# Nanobody substitutions against a Fusobacterium necrophorum acetyltransferase

A leucine on a surface loop, with acidic patches nearby, marks this site on a GNAT family acetyltransferase from Fusobacterium necrophorum. The binder is a 126-residue nanobody. All structures and outcomes here are computed, so experiments might show something different.

Target sequence: MRLETKRLYLRNWTEEDAEALYHCAKNPKVGPMAGWPAHQNVKESLKIIQDLLLTPYTFALILKEKNEIIGNVSLNIEEENPSSAELGCWMDVPFWGQELGVEALQEIIRLGFEELKLKELWASHFEENQQSRRLQEKCGLRFRYKKENVDCPLIHAVKTKYFNYITREEWLKNERGIAK

Starting nanobody: QVQLQESGGGLVQAGGSLRLSCAASERLDSLKAMGWFRQGPGKEREFAAAIYIEVDNLYYADSVKGRFTISRDNDKNTVYLQMNSLKPDDTAVYYCAAATKYRRRGIGHEELYDYWGQGTQVTVSS

Predicted structure:
Amino acid sequence: MRLETKRLYLRNWTEEDAEALYHCAKNPKVGPMAGWPAHQNVKESLKIIQDLLLTPYTFALILKEKNEIIGNVSLNIEEENPSSAELGCWMDVPFWGQELGVEALQEIIRLGFEELKLKELWASHFEENQQSRRLQEKCGLRFRYKKENVDCPLIHAVKTKYFNYITREEWLKNERGIAK
Amino acid sequence: QVQLQESGGGLVQAGGSLRLSCAASERLDSLKAMGWFRQGPGKEREFAAAIYIEVDNLYYADSVKGRFTISRDNDKNTVYLQMNSLKPDDTAVYYCAAATKYRRRGIGHEELYDYWGQGTQVTVSS
Repeated sequence: MRLETKRLYLRNWTEEDAEALYHCAKNPKVGPMAGWPAHQNVKESLKIIQDLLLTPYTFALILKEKNEIIGNVSLNIEEENPSSAELGCWMDVPFWGQELGVEALQEIIRLGFEELKLKELWASHFEENQQSRRLQEKCGLRFRYKKENVDCPLIHAVKTKYFNYITREEWLKNERGIAK
Repeated sequence: QVQLQESGGGLVQAGGSLRLSCAASERLDSLKAMGWFRQGPGKEREFAAAIYIEVDNLYYADSVKGRFTISRDNDKNTVYLQMNSLKPDDTAVYYCAAATKYRRRGIGHEELYDYWGQGTQVTVSS
């Protein structure tokens, strides 16, 4: 599947992307705030692609200007509640602060509500991850609950997580806002 | 309650071709993914090829890439595996598998698949 925004192409990951994934995921500022450790080598990145990223709505973010993979956006439909999905987004450090995360998440939210007809989308962030909190707020997600003492074994930590959500009804209302 | 029936296995000389078929008891459009796995003599079962039905994305193990092609016929509820340039190392029982749910596992992992066929033997002679 291939999606397009103003500055981005979104396409499914392939095994040939392992070096590009490693380049982004080796930076310790990226993964740990999302609950996964920095990648140590290309072989590890290939295994992550094979094990976790080859899912139908998990996309490499390609910056059109440079034709480079710069990050990831995902929509993961809940196994036990298939009308609901979890959003994920991360991006390599040089591309922060340019609203590219907002652009990517808005497109995956559109896919979820418009094409997949899902009823709700949610995302989480660590309490200290203010960047992710602001990103989710800009995309229209609002706080639902927090969960304390969450075990995060991949990063050997215990965290407080915040869970935010948006419904299809809310999203449709926003699309019909006063400015429209 | 998806039933899968493989066919098309057999004996073939190295360099030859075979096409495997997997007929599903459900419409393909009701499935999330279909795949082919294989188990050679004394080996563990391994991924060969798969497709996500809704997005029509195709995936291949490195060992078969360029030689095998997965395809489908929605009218016949059937998925095919075209196997070309066969080698003795391709000798295995080939299993068809289907996923009816989304899971947080890559398409090459057995845990994604809820239903399995009985398998069809492919033997490649030197």

Numbering is sequential, not by antibody convention. The binder's CDR2 meets the target loop from Leu54 to Tyr57, while CDR3 also reaches target Asp51, Glu79 and Glu86. Each mutant derives from the current lead, initially this starting nanobody.

## Mutant 1: Asp52 and Val104

Aspartate goes in place of Tyr52 (CDR2) and valine in place of Arg104 (CDR3). The tyrosine lies against target Leu54, Thr55 and Pro56, and the arginine pairs with target Glu86.

The change seems to hurt predicted binding badly, and no reliable pose emerges. Losing either the ring or the salt bridge could be responsible.

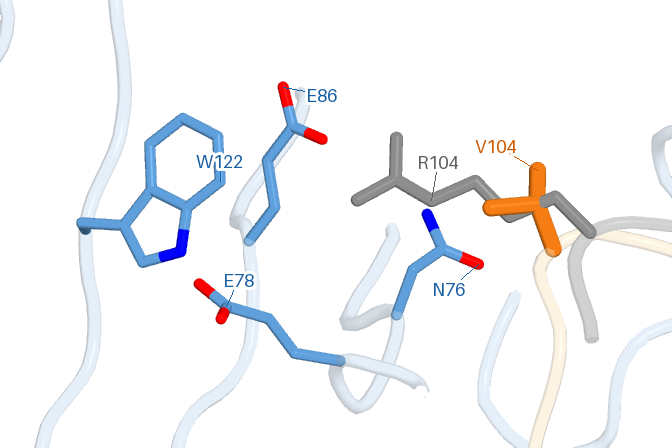
Valine (orange) in place of Arg104 (gray), with target Asn76, Glu78, Glu86 and Trp122 (blue). Each close-up shows one of several predicted models, with close polar atoms joined by dashes; a bond that most other predictions lack is treated as absent in the text.

## Mutant 2: His52, Leu55 and Ala106

This mutant has histidine in place of Tyr52, leucine in place of Val55 and alanine in place of Gly106. Near Tyr52, Val55 touches target Met1, Pro56 and Tyr57. In CDR3, Gly106 hydrogen-bonds to target Asp51, backbone to backbone.

The variant is predicted to lose much of its affinity. It cannot be placed confidently, leaving the cause unresolved.

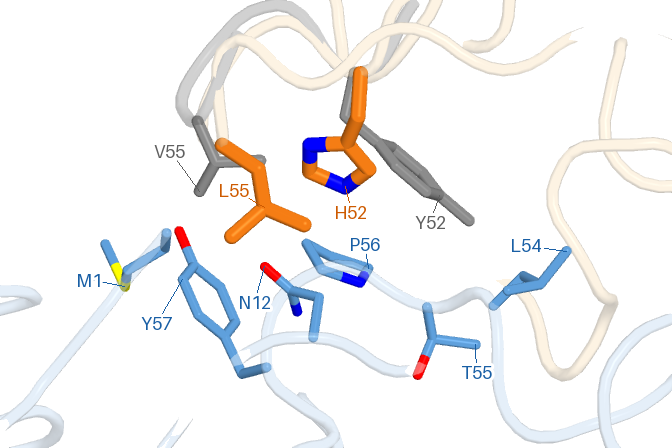
Leucine in place of Val55 and histidine in place of Tyr52, overlaid on the earlier pose near target Met1 and Leu54 to Tyr57.

## Mutant 3: Arg102 and Leu104

CDR3 takes arginine in place of Tyr102, which contacts target Pro56, Tyr57 and Ile77, and leucine in place of Arg104, the partner of target Glu86.

The pair seems to hurt modelled binding severely. No dependable pose results. Plausibly, charge is unwelcome on the nonpolar patch, or missed beside the glutamate.

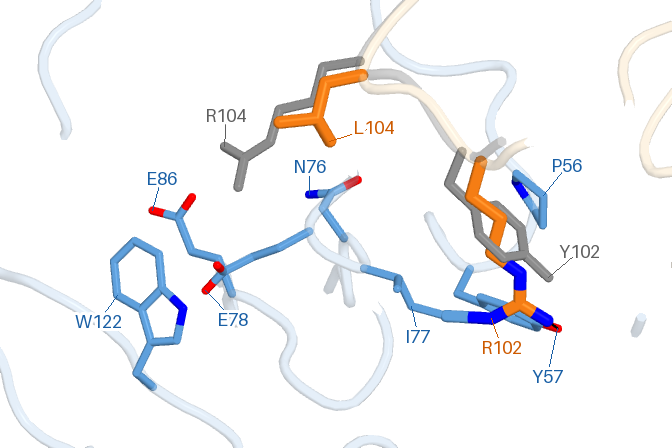
Arginine in place of Tyr102 and leucine in place of Arg104, with target Pro56, Tyr57, Ile77 and Glu86.

## Mutant 4: Glu106 and Pro107

Glutamate stands in place of Gly106 and proline in place of Ile107. The old residues form backbone hydrogen bonds with target Asp51 and Leu54, respectively.

Predicted affinity is sharply reduced, and the pose is uncertain. Proline lacks a backbone amide hydrogen and glutamate may repel target Asp51, so either could disrupt this pairing.

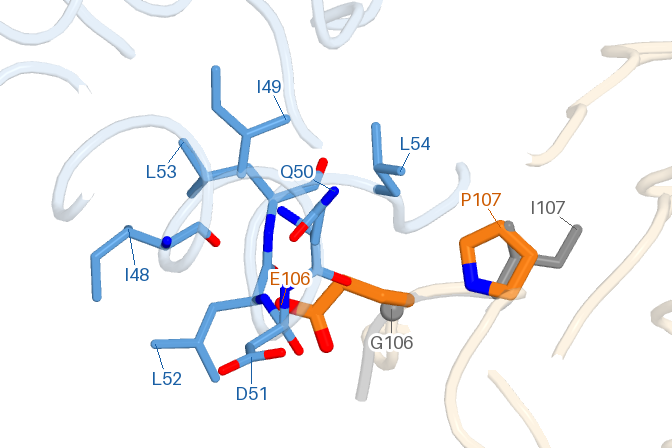
Glutamate in place of Gly106 and proline in place of Ile107, overlaid on the earlier pose beside target Ile48 to Leu54.

## Mutant 5: Phe52 and Lys109

Phenylalanine goes in place of Tyr52, which hydrogen-bonds to the backbone of target Leu54. Lysine goes in place of His109 (CDR3), which hydrogen-bonds to target Asp51 on a helix.

The variant performs better than the current lead in the predictions, and both substitutions carry forward. Phe52 keeps the packing without the hydrogen bond. Lys109 forms a salt bridge with target Asp51, which may outweigh the like charge of nearby target Lys47.

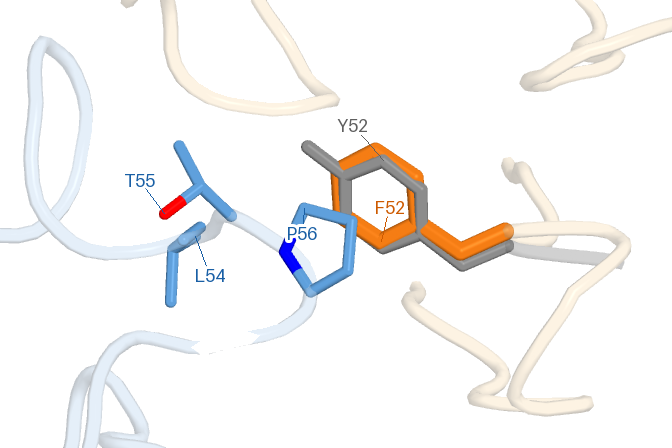
Phenylalanine in place of Tyr52, with target Leu54, Thr55 and Pro56.

## Mutant 6: Tyr52, Glu102 and His109

Tyrosine in place of Phe52 and histidine in place of Lys109 reverse the last step. Glutamate also goes in place of Tyr102, which now touches target Ile77 and Pro82.

The change seems to hurt computed binding greatly, with no trustworthy pose. Only Glu102 distinguishes this mutant from the start, suggesting that an acid suits this nonpolar spot poorly.

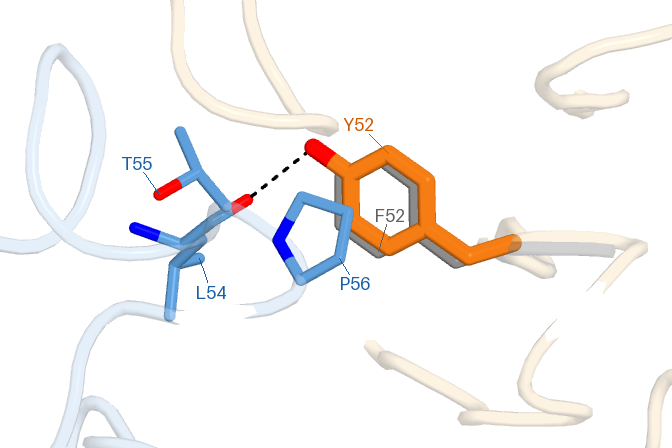
Tyrosine in place of Phe52, beside target Leu54, Thr55 and Pro56.

## Mutant 7: Tyr57, Arg102 and Thr107

The binder takes tyrosine in place of Asn57 (CDR2), arginine in place of Tyr102 and threonine in place of Ile107. Asn57 hydrogen-bonds to target Met1 and Asn12, Tyr102 touches target Ile77, and Ile107 rests on target Leu54.

This variant is expected to lose substantial affinity. Its pose is unresolved, as with the other charged residues at 102, though any of the three substitutions could contribute.

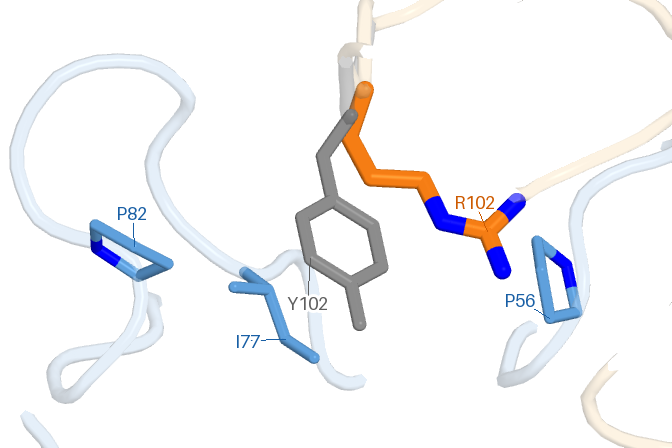
Arginine in place of Tyr102, overlaid on the earlier pose with target Pro56, Ile77 and Pro82.

## Mutant 8: Lys103

Lysine goes in place of Arg103, a CDR3 residue salt-bridged to target Glu79.

This seems not to matter for predicted binding, and the current lead stays. Lys103 touches the glutamate without the bridge, while binder Lys101 gains one with target Glu80, perhaps compensating.

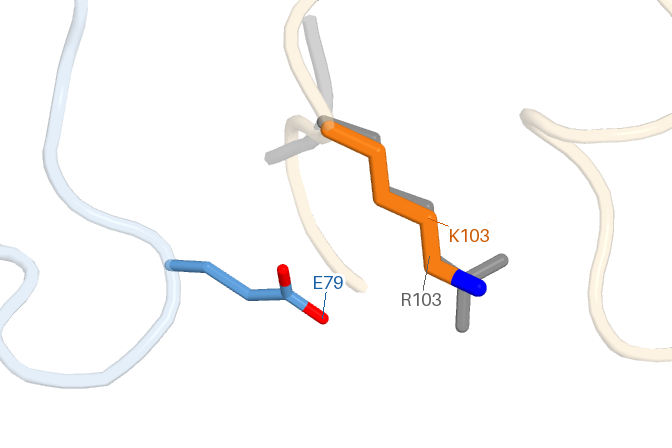
Lysine in place of Arg103, with target Glu79.

## Mutant 9: Tyr52, Met102 and Leu103

Tyrosine sits in place of Phe52, methionine in place of Tyr102 and leucine in place of Arg103. The old residues meet the target at Leu54 to Pro56, Ile77 and Glu79, respectively.

Computed affinity is greatly reduced, and no convincing pose appears. Removing both a ring and a positive charge from CDR3 may be the cause.

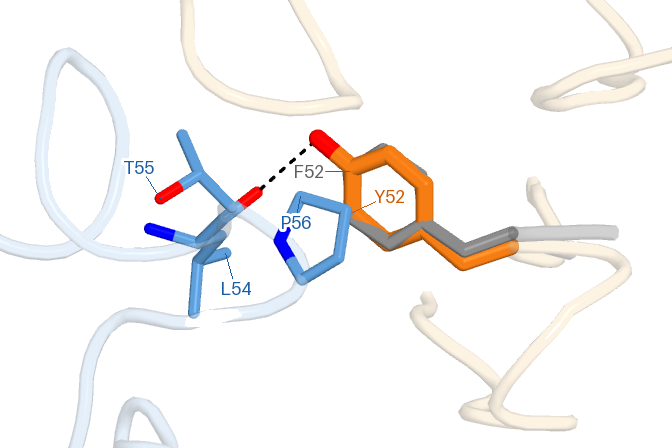
Tyrosine in place of Phe52, near target Leu54, Thr55 and Pro56.

## Mutant 10: Tyr52 and Gly109

Tyrosine goes in place of Phe52 against the target loop, and glycine in place of Lys109, the partner of target Asp51.

In the predictions, this variant performs far worse than the current lead. Tyr52 regains its hydrogen bond, but Gly109 makes no lasting contact and binder Val55 slips off target Pro56. The missing lysine side chain is the likelier cause.

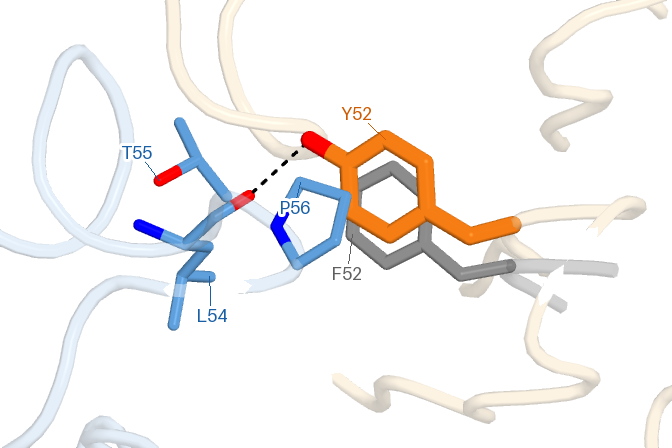
Tyrosine in place of Phe52, with target Leu54 to Pro56.

## Mutant 11: His109

Histidine alone goes in place of Lys109, which bridges to target Asp51.

The change seems to hurt predicted binding. His109 still touches the aspartate but forms no salt bridge, suggesting that a full positive charge matters here.

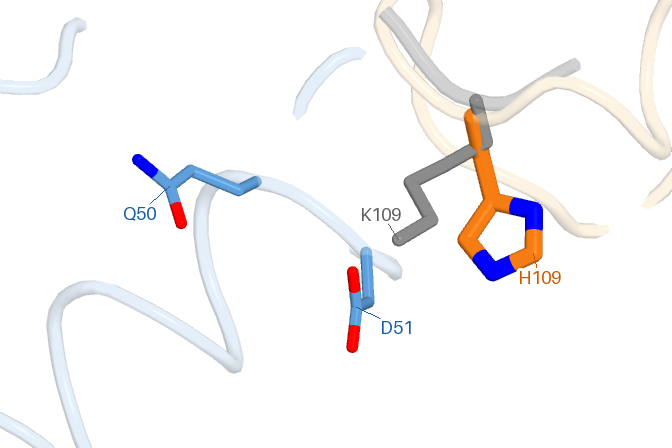
Histidine in place of Lys109, with target Gln50 and Asp51.

## Mutant 12: Ile55

Isoleucine goes in place of Val55, which in the current lead contacts target Pro56 and Tyr57.

The variant is predicted to gain affinity and becomes the current lead. Ile55 keeps both contacts and also reaches target Met1. Its extra carbon probably fills nonpolar space while preserving valine's branching near the backbone.

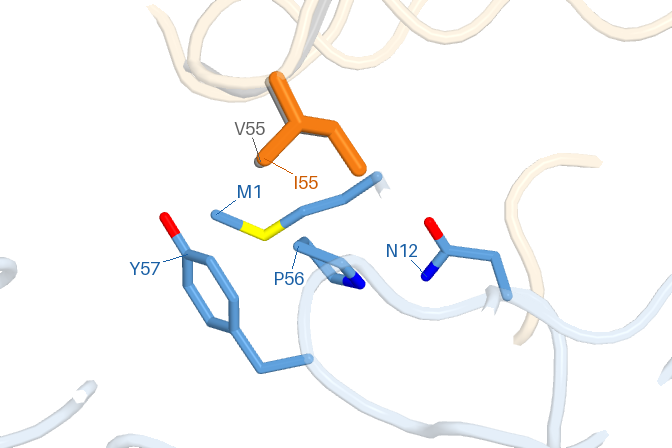
Isoleucine in place of Val55, with target Met1, Asn12, Pro56 and Tyr57.

## Mutant 13: Lys55 and Gln59

CDR2 takes lysine in place of Ile55, on that same patch, and glutamine in place of Tyr59, which leans on target Leu54.

The pair seems to hurt modelled binding severely. No reliable pose remains, possibly because both substitutions put polar groups where hydrophobic surfaces meet.

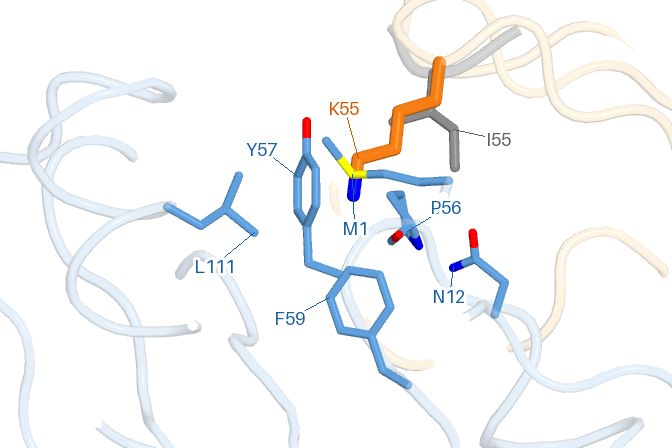
Lysine in place of Ile55, overlaid on the earlier pose near target Met1, Asn12, Pro56 and Tyr57.

## Mutant 14: Ser102 and Ile105

Serine stands in place of Tyr102, which touches target Ile77, and isoleucine in place of Arg105 (CDR3), which only grazes target Asp51, Leu54 and Thr55.

Predicted affinity is reduced. Both new residues keep the old partners, so the contacts do not explain the loss, although serine offers much less packing surface.

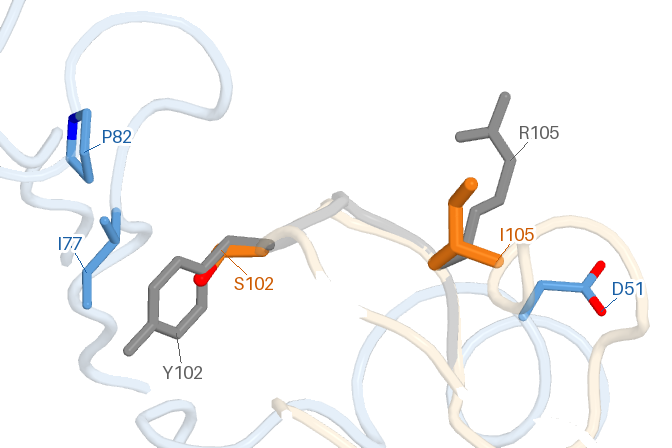
Serine in place of Tyr102 and isoleucine in place of Arg105, with target Asp51, Ile77 and Pro82.

## Mutant 15: Ile105

Isoleucine alone goes in place of Arg105, at its glancing contact with the target.

The variant performs on par with the current lead in the predictions and is not kept. Ile105 remains peripheral, which points to serine as the liability in the previous mutant.

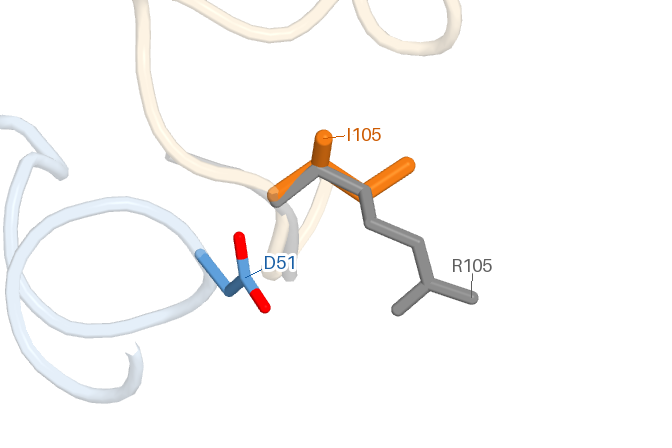
Isoleucine in place of Arg105, with target Asp51.

## Mutant 16: Tyr52, Val105 and Leu108

Tyrosine goes in place of Phe52, valine in place of Arg105 and leucine in place of Gly108 (CDR3). Phe52 covers target Leu54 to Pro56, Arg105 skims the surface, and Gly108 has no stable contact.

The change seems to help predicted binding, and all three substitutions are kept. Tyr52 restores its hydrogen bond, Val105 stays peripheral, and Leu108 settles against target Gln50 and Leu54, while binder Ile107 loses its packing on that leucine. The added hydrophobic contact may contribute, but no mutant isolates it.

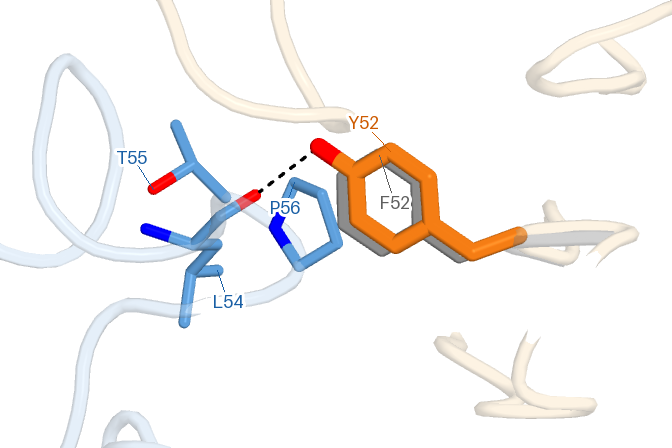
Tyrosine in place of Phe52, alongside target Leu54, Thr55 and Pro56.

## The final design and what the target wants

Mutant 16 is the best design overall, with predicted binding far better than the start. Its net changes are Ile55, Val105, Leu108 and Lys109.

Final nanobody: QVQLQESGGGLVQAGGSLRLSCAASERLDSLKAMGWFRQGPGKEREFAAAIYIEIDNLYYADSVKGRFTISRDNDKNTVYLQMNSLKPDDTAVYYCAAATKYRRVGILKEELYDYWGQGTQVTVSS

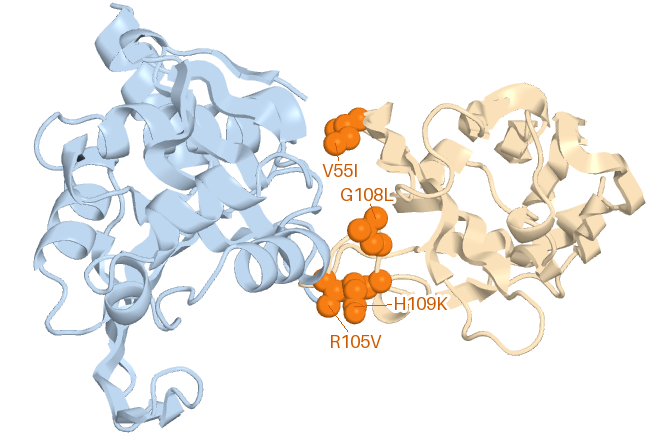
The final complex, with the target pale blue, the binder pale orange and side chains that differ from the start as orange spheres.

The predictions favor hydrophobic cover around target Leu54, Pro56 and Ile77: tyrosine or phenylalanine at binder position 52, isoleucine at 55 and tyrosine at 102. Binder Tyr59 and Leu108 add packing, and Glu54, Asn57 and the backbone of Gly106 and Ile107 supply hydrogen bonds, though none is tested alone.

They also favor positive side chains facing the target's acids, most clearly binder Lys109 against target Asp51. Arginine or lysine serves at 103, and Arg104 pairs with target Glu78 and Glu86. Position 105 tolerates losing its charge.

The modelled results argue against charged or small residues at 102 and against histidine or glycine at 109. On the weaker evidence of combined substitutions, they also discourage polar replacements at 52, 55 and 59, removing the charge at 104, and altering Gly106 or Ile107.